Substitutions in an antibody Fv against a PTS sugar transporter

Target, a PTS sugar transporter from Erwiniaceae (possibly one domain of it): MVSLKSFKHYFSRQSPPAGEPPVDGALLERLMRCFGGRDNIRQVDACLTRLRVTVASLAAVDTAGLQQAGAIGVVILGDEVHAIFGTQSDRLRQLLETRFFQPQ

Starting Fv, numbered sequentially along each chain: VH: EVQLVESGGGLVQPGGSLRLSCAASGFTSNFYEISWVRQAPGKGLEWVASIFINVGYTDYADSVKGRFTISADTSKNTAYLQMNSLRAEDTAVYYCARLGLITGLLDLWGQGTLVTVSS VL: DIQMTQSPSSLSASVGDRVTITCRASQDISNFLAWYQQKPGKAPKLLIYSADTLQSGVPSRFSGSGSGTDFTLTISSLQPEDFATYYCQQQRSLPITFGQGTKVEIK

A model of the two together, with the target as the first chain:
Amino acid sequence: MVSLKSFKHYFSRQSPPAGEPPVDGALLERLMRCFGGRDNIRQVDACLTRLRVTVASLAAVDTAGLQQAGAIGVVILGDEVHAIFGTQSDRLRQLLETRFFQPQ
Amino acid sequence: EVQLVESGGGLVQPGGSLRLSCAASGFTSNFYEISWVRQAPGKGLEWVASIFINVGYTDYADSVKGRFTISADTSKNTAYLQMNSLRAEDTAVYYCARLGLITGLLDLWGQGTLVTVSS
Amino acid sequence: DIQMTQSPSSLSASVGDRVTITCRASQDISNFLAWYQQKPGKAPKLLIYSADTLQSGVPSRFSGSGSGTDFTLTISSLQPEDFATYYCQQQRSLPITFGQGTKVEIK
């Protein structure tokens, strides 16, 4: 069974019910590195339980790092990397887009 | 053999509280969330809250945020819905359902527990 | 939030009829859509996921189609056990949202 214990700050078992988790820039930067950096990312998307990132090169993707960052597993479908973050997946997509893909 | 069983429903006055339980049995995987979905009499389905059992991550519908708290006791394979400040519009059958994290499916439902909020 | 709108809200049909129910999303949800059947006094039962994939144990007379915003559930030859209320549900994001339901009744 895959454990998510390594990701307590984002997936706290008893987080206060205060709405969305605090933005954690270190987490979002780690996710970007795990997908191979901004130049490797063609699209960030999500479904209900999976963060879905289309990449230029699968060789640049660190799937072990994604699991250390809190994904319970990673599925590769063509050039799409599906990191299983559960129902937080769309929130992670929104945070990644806001932080890294919006004009400044 | 795999099942979810709700309990704790009943009659309560507006402003009151109830705690619902969702006991899971027969599961062979830890890759799921428990969701509460309610159905007012004669009405459709409304998602209420979800918890990732092994991590404790939670989310709520806006209609219950601040009033309801979802939690879990992993040693008992049980999720709880603490309902405070209950209103007449909270009257419903409350189902718990498994959301598979890999599949994204609500593929297992309990039989429901009725909560009636009435003066 | 993604609003799901079903039509019709109810229909009457006879055993053997072909029944079609539609579901429309307020925004693009790709193929992230599930269909449920609910009989009175019972919990919903998953029929179809990913718009067109039958859940294990579901009879082949049930089928789903669509992508983007427009989806259809079809029962090719209605059976007595199919009289129920049917719900669509988007699998795209939180909040999880359902259509209002379609009640299929005996004519």
């Amino acid at each position: 069974m895959v454990s998510l214990k390594s990701f307590k700050h984002y997936f706290s078992r008893q987080s206060p019910p205060a709405g969305e988790p605090p933005v954690d820039g270190a987490l979002l930067e780690r996710l970007m590195r795990c997908f191979g950096g901004r130049d490797n990312i063609r699209q960030v998307d999500a479904c209900l339980t999976r963060l879905r990132v289309t990449v230029a090169s699968l060789a640049a993707v660190d799937t072990a790092g994604l699991q250390q960052a809190g994904a319970i597993g990673v599925v590769i479908l063509g050039d799409e990397v599906h990191a299983i973050f559960g129902t937080q997946s769309d929130r992670l997509r929104q945070l990644l887009e806001t932080r890294f893909f919006q004009p400044q | 053999e795999v099942q979810l069983v709700e309990s704790g429903g009943g009659l309560v006055q507006p402003g009151g509280s109830l705690r619902l339980s969702c006991a899971a049995s027969g599961f062979t995987s830890n890759f799921y969330e428990i969701s509460w979905v309610r159905q007012a009499p004669g009405k459709g389905l409304e998602w209420v809250a979800s918890i990732f059992i092994n991590v404790g991550y939670t989310d709520y519908a806006d209609s219950v945020k601040g009033r309801f708290t979802i939690s879990a006791d992993t040693s008992k394979n049980t999720a709880y819905l603490q309902m405070n400040s209950l209103r007449a519009e909270d009257t419903a059958v409350y189902y718990c359902a498994r959301l598979g994290l890999i599949t994204g499916l609500l593929d297992l439902w309990g039989q429901g527990t009725l909560v009636t909020v009435s003066s | 939030d993604i609003q799901m709108t079903q039509s019709p809200s109810s229909l009457s049909a006879s055993v053997g009829d072909r029944v079609t129910i539609t579901c429309r999303a307020s925004q693009d949800i790709s193929n992230f859509l599930a269909w449920y059947q609910q009989k009175p006094g019972k919990a919903p039962k998953l029929l179809i996921y990913s718009a067109d994939t039958l859940q294990s144990g579901v009879p082949s007379r049930f089928s789903g189609s669509g992508s983007g915003t427009d989806f259809t559930l079809t029962i090719s030859s209605l059976q007595p056990e199919d009289f129920a209320t049917y719900y669509c549900q988007q699998q795209r994001s939180l909040p999880i949202t359902f259509g209002q339901g379609t009640k299929v009744e005996i004519k």

Every structure and binding outcome described here was predicted by computation, not measured.

Step 1. Heavy F31Y + heavy N54I + light I96D were made in the starting design. Heavy F31 had rested on target I72 and light I96 on target L48, while heavy N54 had no steady partner. Predicted binding was greatly reduced, and no reliable pose emerged. A charge beside the nonpolar L48 may have been costly, though it was not tested alone.

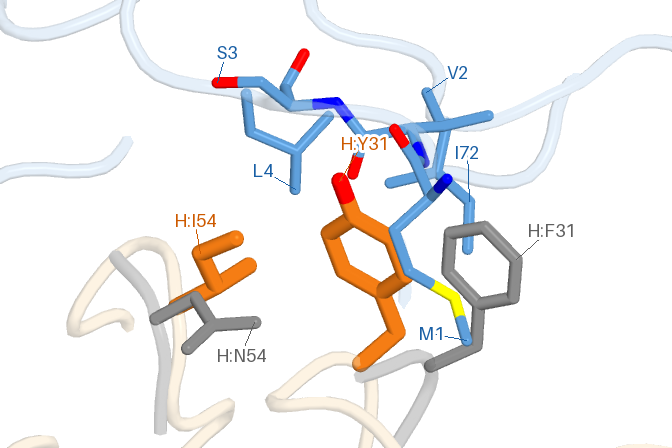
Heavy F31Y + N54I overlaid on the earlier pose near target L4 and I72, with old side chains gray, new ones orange and target residues blue. Only one of the repeated predictions is pictured each time, with dashes for its possible hydrogen bonds; the text follows the consensus of the predictions, so the two can differ.

Step 2. Heavy N54A + light S93Y + light I96V included two CDR-L3 residues, S93 against target D90 and I96 against target L48. The variant was expected to be a much weaker binder. Its placement was uncertain, but tyrosine may have crowded the helix at D90, or valine may have covered L48 less well.

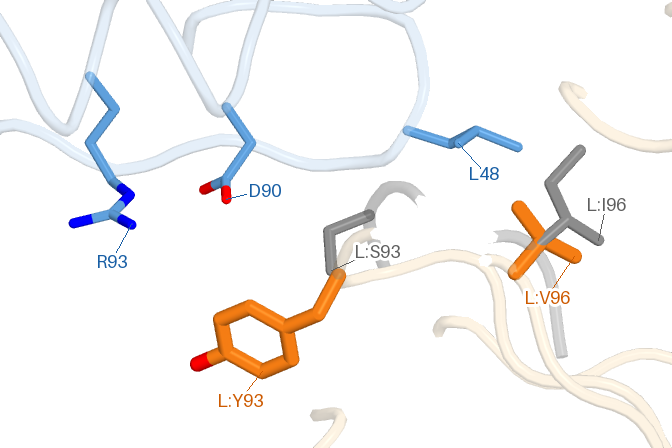
Light S93Y + I96V overlaid on the earlier pose near target L48, D90 and R93.

Step 3. Heavy L99Q + light S93K + light L94Y replaced residues touching target L48 and T49, D90, and L48 and T87, respectively. The set was predicted to be harmful and gave no dependable pose. Any attraction between lysine and D90 apparently failed to offset the changes around L48.

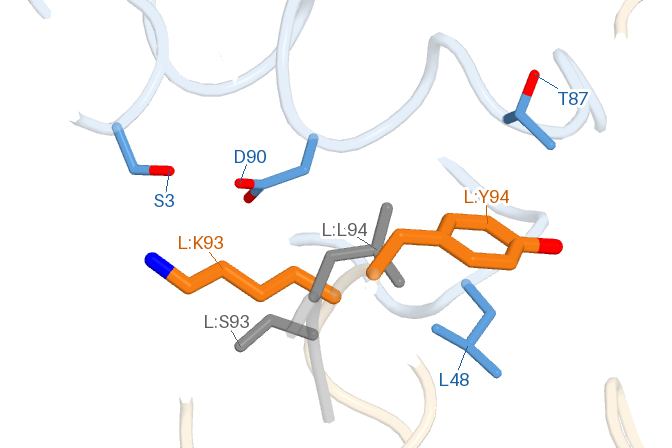
Light L94Y + S93K with target L48, T87 and D90.

Step 4. Heavy G100N + light L94V altered a CDR-H3 glycine that grazed target T49 and a leucine lying across target L48 and T87. Predicted binding improved, and this became the current lead. Heavy N100 still only grazed T49, light V94 kept T87, and heavy L101 gained contact with T49. The loops may have seated better, but neither substitution could be credited alone.

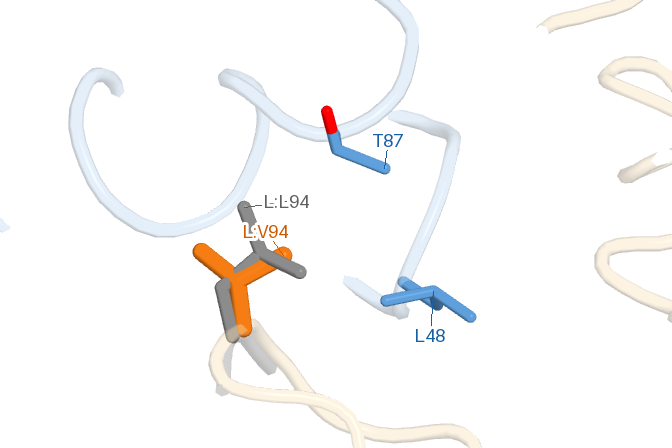
Light L94V near target L48 and T87, with the old binder overlaid on the new pose.

Step 5. Heavy F52Y + light V94A changed a CDR-H2 ring on target I72 and the valine on target T87. A weaker binder than the current lead was expected. The pose shifted, and heavy Y52 retained I72, but light A94 hardly reached L48 or T87. Alanine was probably too short to fill that space.

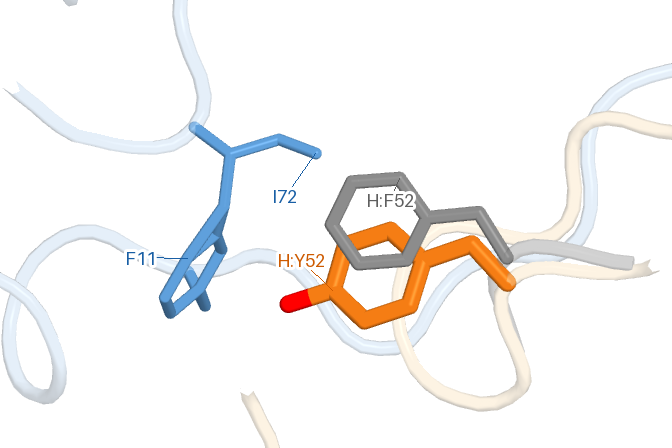
Heavy F52Y near target F11 and I72, with the old binder overlaid on the new pose.

Step 6. Heavy Y57F + heavy L101F + light S93N came next. Heavy Y57 had touched target E20 and Q88, and light S93 target D90. Heavy L101 had lain against target T49 and G86, with a backbone hydrogen bond to T49. The combination was predicted to be very harmful. Without a trustworthy pose, the cause remained unclear.

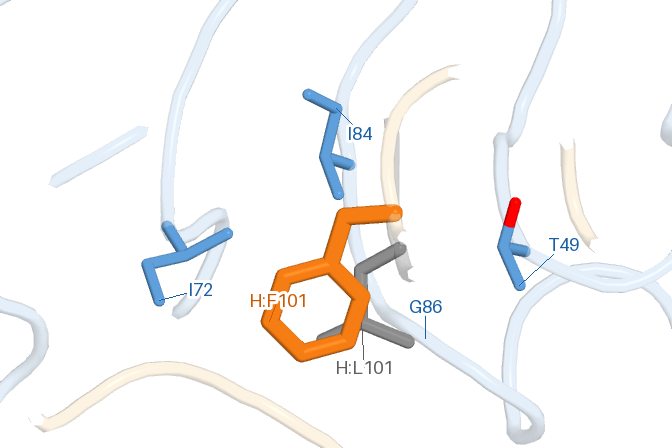
Heavy L101F overlaid on the earlier pose near target T49, I84 and G86.

Step 7. Heavy L105D put an acid at a CDR-H3 position with no steady target contact. It was predicted to be helpful and joined the current lead. The aspartate had no steady partner either, but heavy F31 reached target G73 and light R92 gained a salt bridge to target D90. The effect was presumably indirect, perhaps through the shape of the loop.

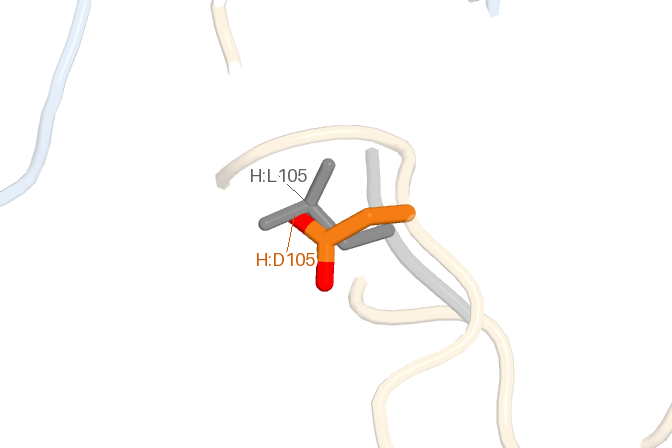
Heavy L105D, with no target residue close enough to draw.

Step 8. In heavy V55H + heavy T103Y + light S50V, only T103 had touched the target, lightly at R50. Predicted binding fell sharply. Heavy H55 hydrogen-bonded to the backbone of target G70, but the pose moved, separating heavy F31 from target G73 and I84, and heavy L99 from target L48. The lost packing likely outweighed the gains.

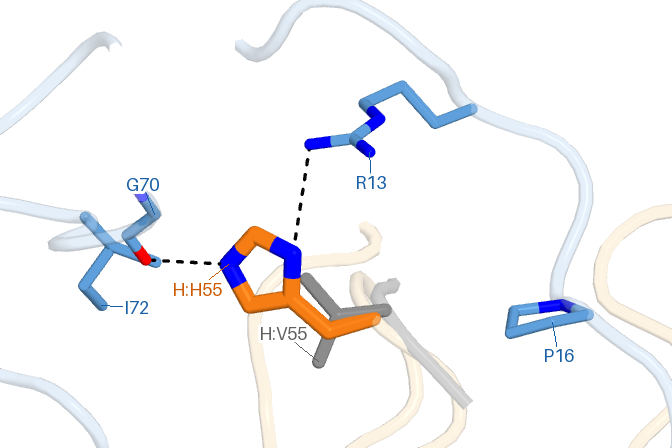
Heavy V55H near target P16, G70 and I72, with the old binder overlaid on the new pose.

Step 9. Heavy F31N + heavy V55R replaced a CDR-H1 ring spanning target I72, G73 and I84, and a valine without a steady partner. Predicted binding was essentially unchanged, so the current lead stayed. N31 kept only I72, and heavy L99 lost target L48. Heavy R55 reached target P16 and G70 and made a backbone hydrogen bond with E20, so gains and losses may have cancelled.

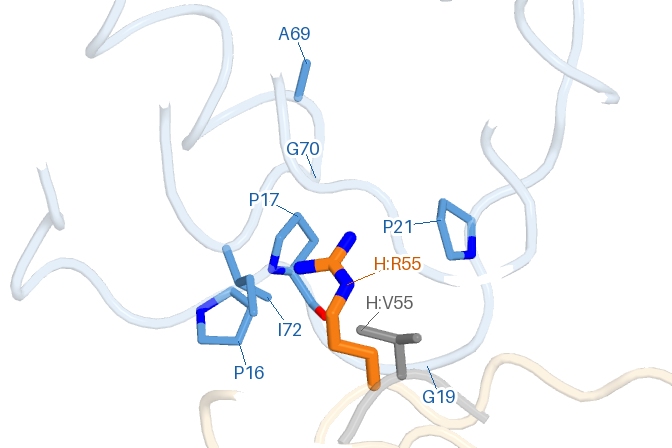
Heavy V55R with target P16, G70 and I72.

Step 10. Heavy Y57L + light S93F exchanged the residues against target T87 and Q88, and against D90. A far weaker binder was expected, and no pose could be assigned reliably. These polar partners plausibly suited tyrosine and serine better than purely nonpolar side chains.

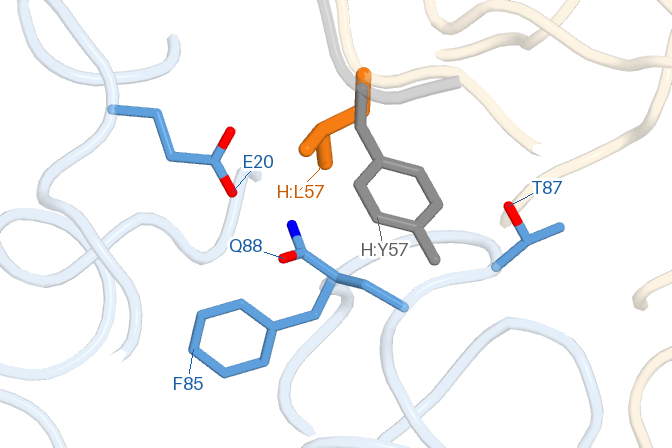
Heavy Y57L overlaid on the earlier pose near target E20, T87 and Q88.

Step 11. Light Q91L changed a residue whose backbone hydrogen-bonded to that of target L48. On its own, it was predicted to be harmful. The bond survived, but the pose shifted: heavy F31 left target G73 and I84, and heavy L101 lost its packing against target T49. The glutamine side chain may have helped organize the binder's loops.

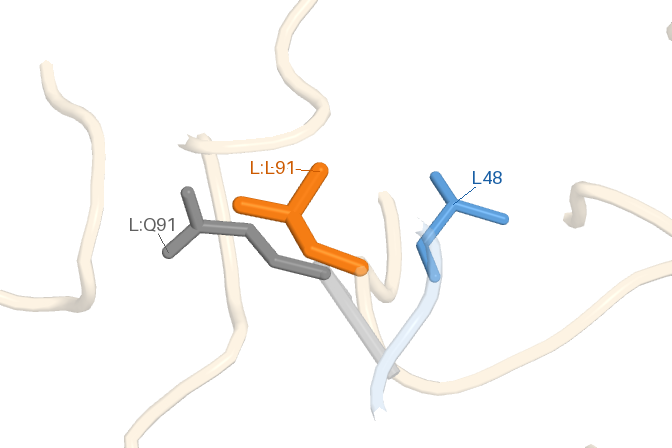
Light Q91L with target L48.

Step 12. Heavy F31N + light V94A shortened the side chains on target I72, G73 and I84, and on target T87. Predicted binding was reduced. In a shifted pose both new residues only skimmed the target, and heavy L99 lost target L48. Unlike step 9, there was no arginine at heavy 55, which may have compensated for the missing ring there.

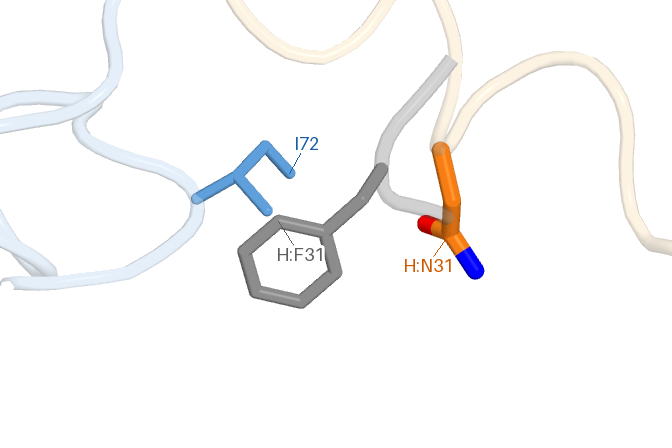
Heavy F31N near target I72, with the old binder overlaid on the new pose.

Step 13. Heavy F52W + light S93A enlarged the ring on target I72 and G86 and removed the hydroxyl beside target D90. The pair was expected to give a weaker binder. Heavy W52 touched I72 and F85, light A93 lost D90, and heavy F31 slipped off target G73 and I84. Either added bulk or the lost serine could have moved the pose.

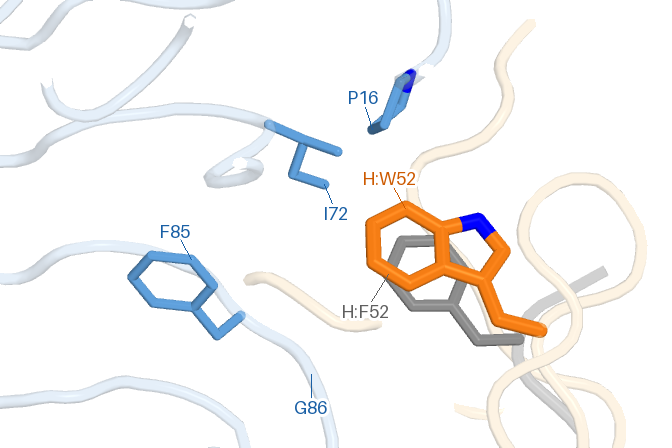
Heavy F52W with target I72, F85 and G86.

Step 14. Heavy V55H + heavy Y57D changed the unpartnered valine and the tyrosine against target T87 and Q88. Predicted binding dropped steeply. H55 merely brushed target F7 and F11, and D57 target Q88. The displaced pose also brought light R92 near the like-charged target R52. Aspartate probably could not replace the ring's broad surface.

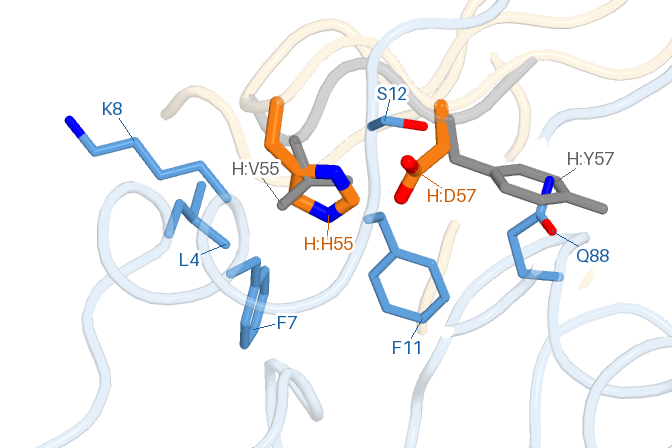
Heavy Y57D + V55H near target F7, F11 and Q88, with the old binder overlaid on the new pose.

Step 15. Heavy V55R + heavy L106F + light F32L altered two residues without steady contacts and a CDR-L1 ring on target C47 and R52. The variant was expected to be a stronger binder and became the current lead. Heavy R55 lay against target G70 and hydrogen-bonded to its backbone, heavy F106 had no steady partner, and light L32 kept C47. Heavy N54 gained target P16, and heavy L101 target I84. Arginine's reach, now with heavy F31 intact, may have helped, though its share was not isolated.

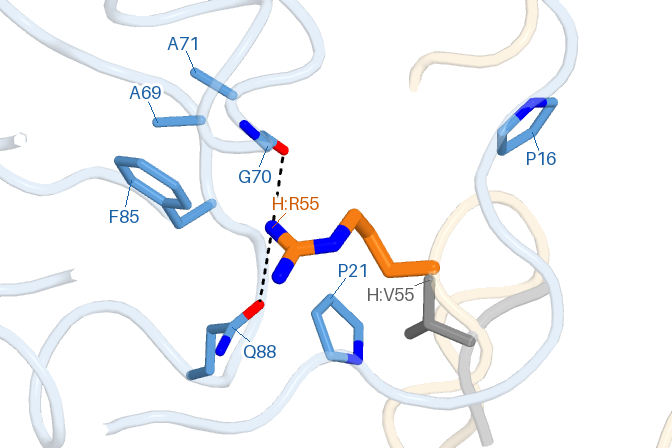
Heavy V55R with target P16, G70 and A71.

Step 16. Heavy I102L rearranged a side chain touching target L4 and F7, at a position whose backbone hydrogen-bonded to target R50. It was predicted to be harmless but no improvement, and was not kept. The hydrogen bond persisted while both nonpolar contacts disappeared, suggesting that they contributed little.

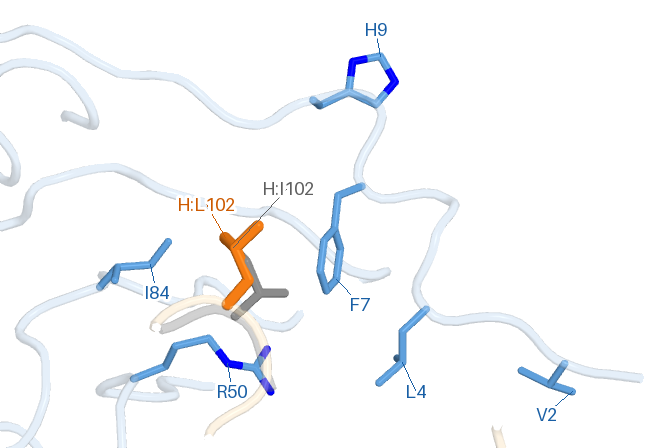
Heavy I102L with target L4, F7 and R50.

Step 17. Heavy F52L + light I96T replaced the ring on target I72, F85 and G86, and the isoleucine on target L48. This was predicted to be severely harmful. Heavy L52 kept only I72, and although light T96 still met L48, heavy L99 lost it as the pose moved. Thinner nonpolar coverage of both patches was a likely cause.

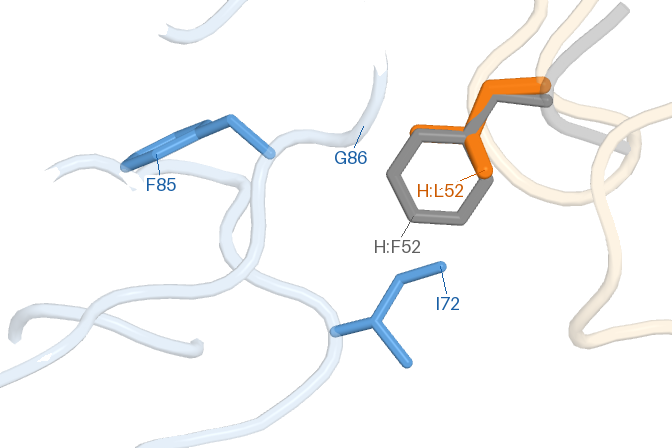
Heavy F52L with target I72, F85 and G86.

Step 18. Heavy F31P + heavy Y57N + light I96F were tried together. Heavy F31 had covered target H9, F11, I72, G73 and I84, heavy Y57 had touched E20 and Q88, and light I96 had touched L48. Predicted binding was much reduced. N57 hydrogen-bonded to E20 and Q88, and F96 met L48 and T87. However, P31 retained only I72, and in the altered pose heavy L101 lost its backbone bond to target T49. The new contacts apparently could not repay those losses.

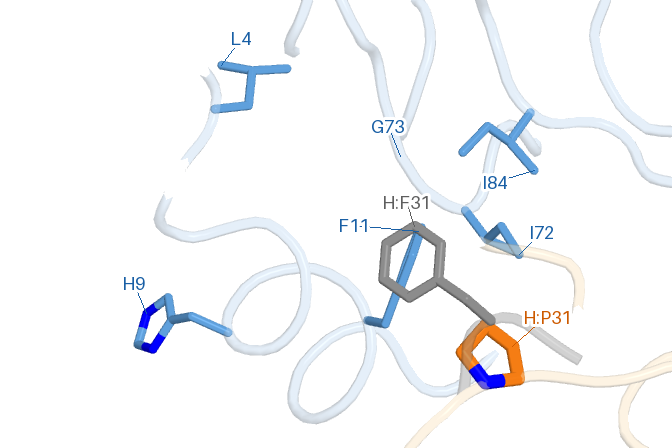
Heavy F31P with target H9, F11, I72, G73 and I84.

The best design was the lead from step 15, carrying heavy V55R + G100N + L105D + L106F and light F32L + L94V. It had a confidently modelled interface and was expected to be a far stronger binder than the start.

Final sequence: VH: EVQLVESGGGLVQPGGSLRLSCAASGFTSNFYEISWVRQAPGKGLEWVASIFINRGYTDYADSVKGRFTISADTSKNTAYLQMNSLRAEDTAVYYCARLNLITGDFDLWGQGTLVTVSS VL: DIQMTQSPSSLSASVGDRVTITCRASQDISNLLAWYQQKPGKAPKLLIYSADTLQSGVPSRFSGSGSGTDFTLTISSLQPEDFATYYCQQQRSVPITFGQGTKVEIK

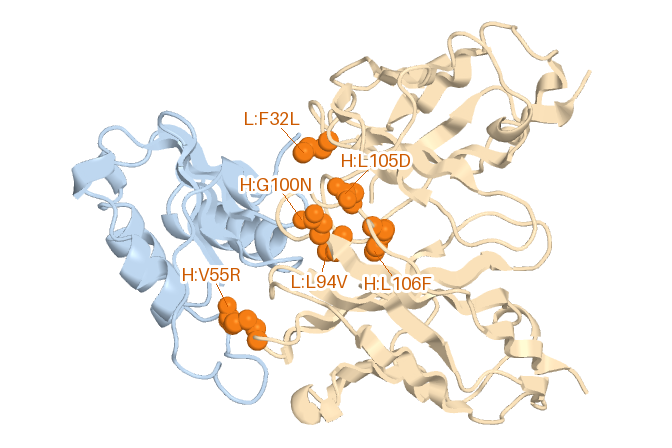
The final complex, with the target pale blue, the binder pale orange and side chains that differ from the start as orange spheres.

The predictions favored nonpolar cover for two target patches. Around L48, T49 and T87, this came from the aliphatic heavy L99 and L101 and light V94 and I96. Around I72, it came from the phenylalanines at heavy 31 and 52. Polar contacts framed these patches: heavy E33 bonded to T87, and light R92 paired with D45 and D90. The backbones of light Q91 and R92 bonded to L48, and those of heavy L101 and I102 to T49 and R50.

The predictions also favored tyrosine at heavy 57 beside Q88, a small polar serine at light 93 beside D90, arginine at heavy 55 near G70, and aspartate at heavy 105 away from the target. They argued against leucine at light 91, alanine at light 94, histidine at heavy 55, and replacing heavy F52, heavy Y57, light S93 or light I96, although all but the first were tested only in combinations. New contacts were generally not worth a shift that pulled the binder away from the L48 or I72 patch.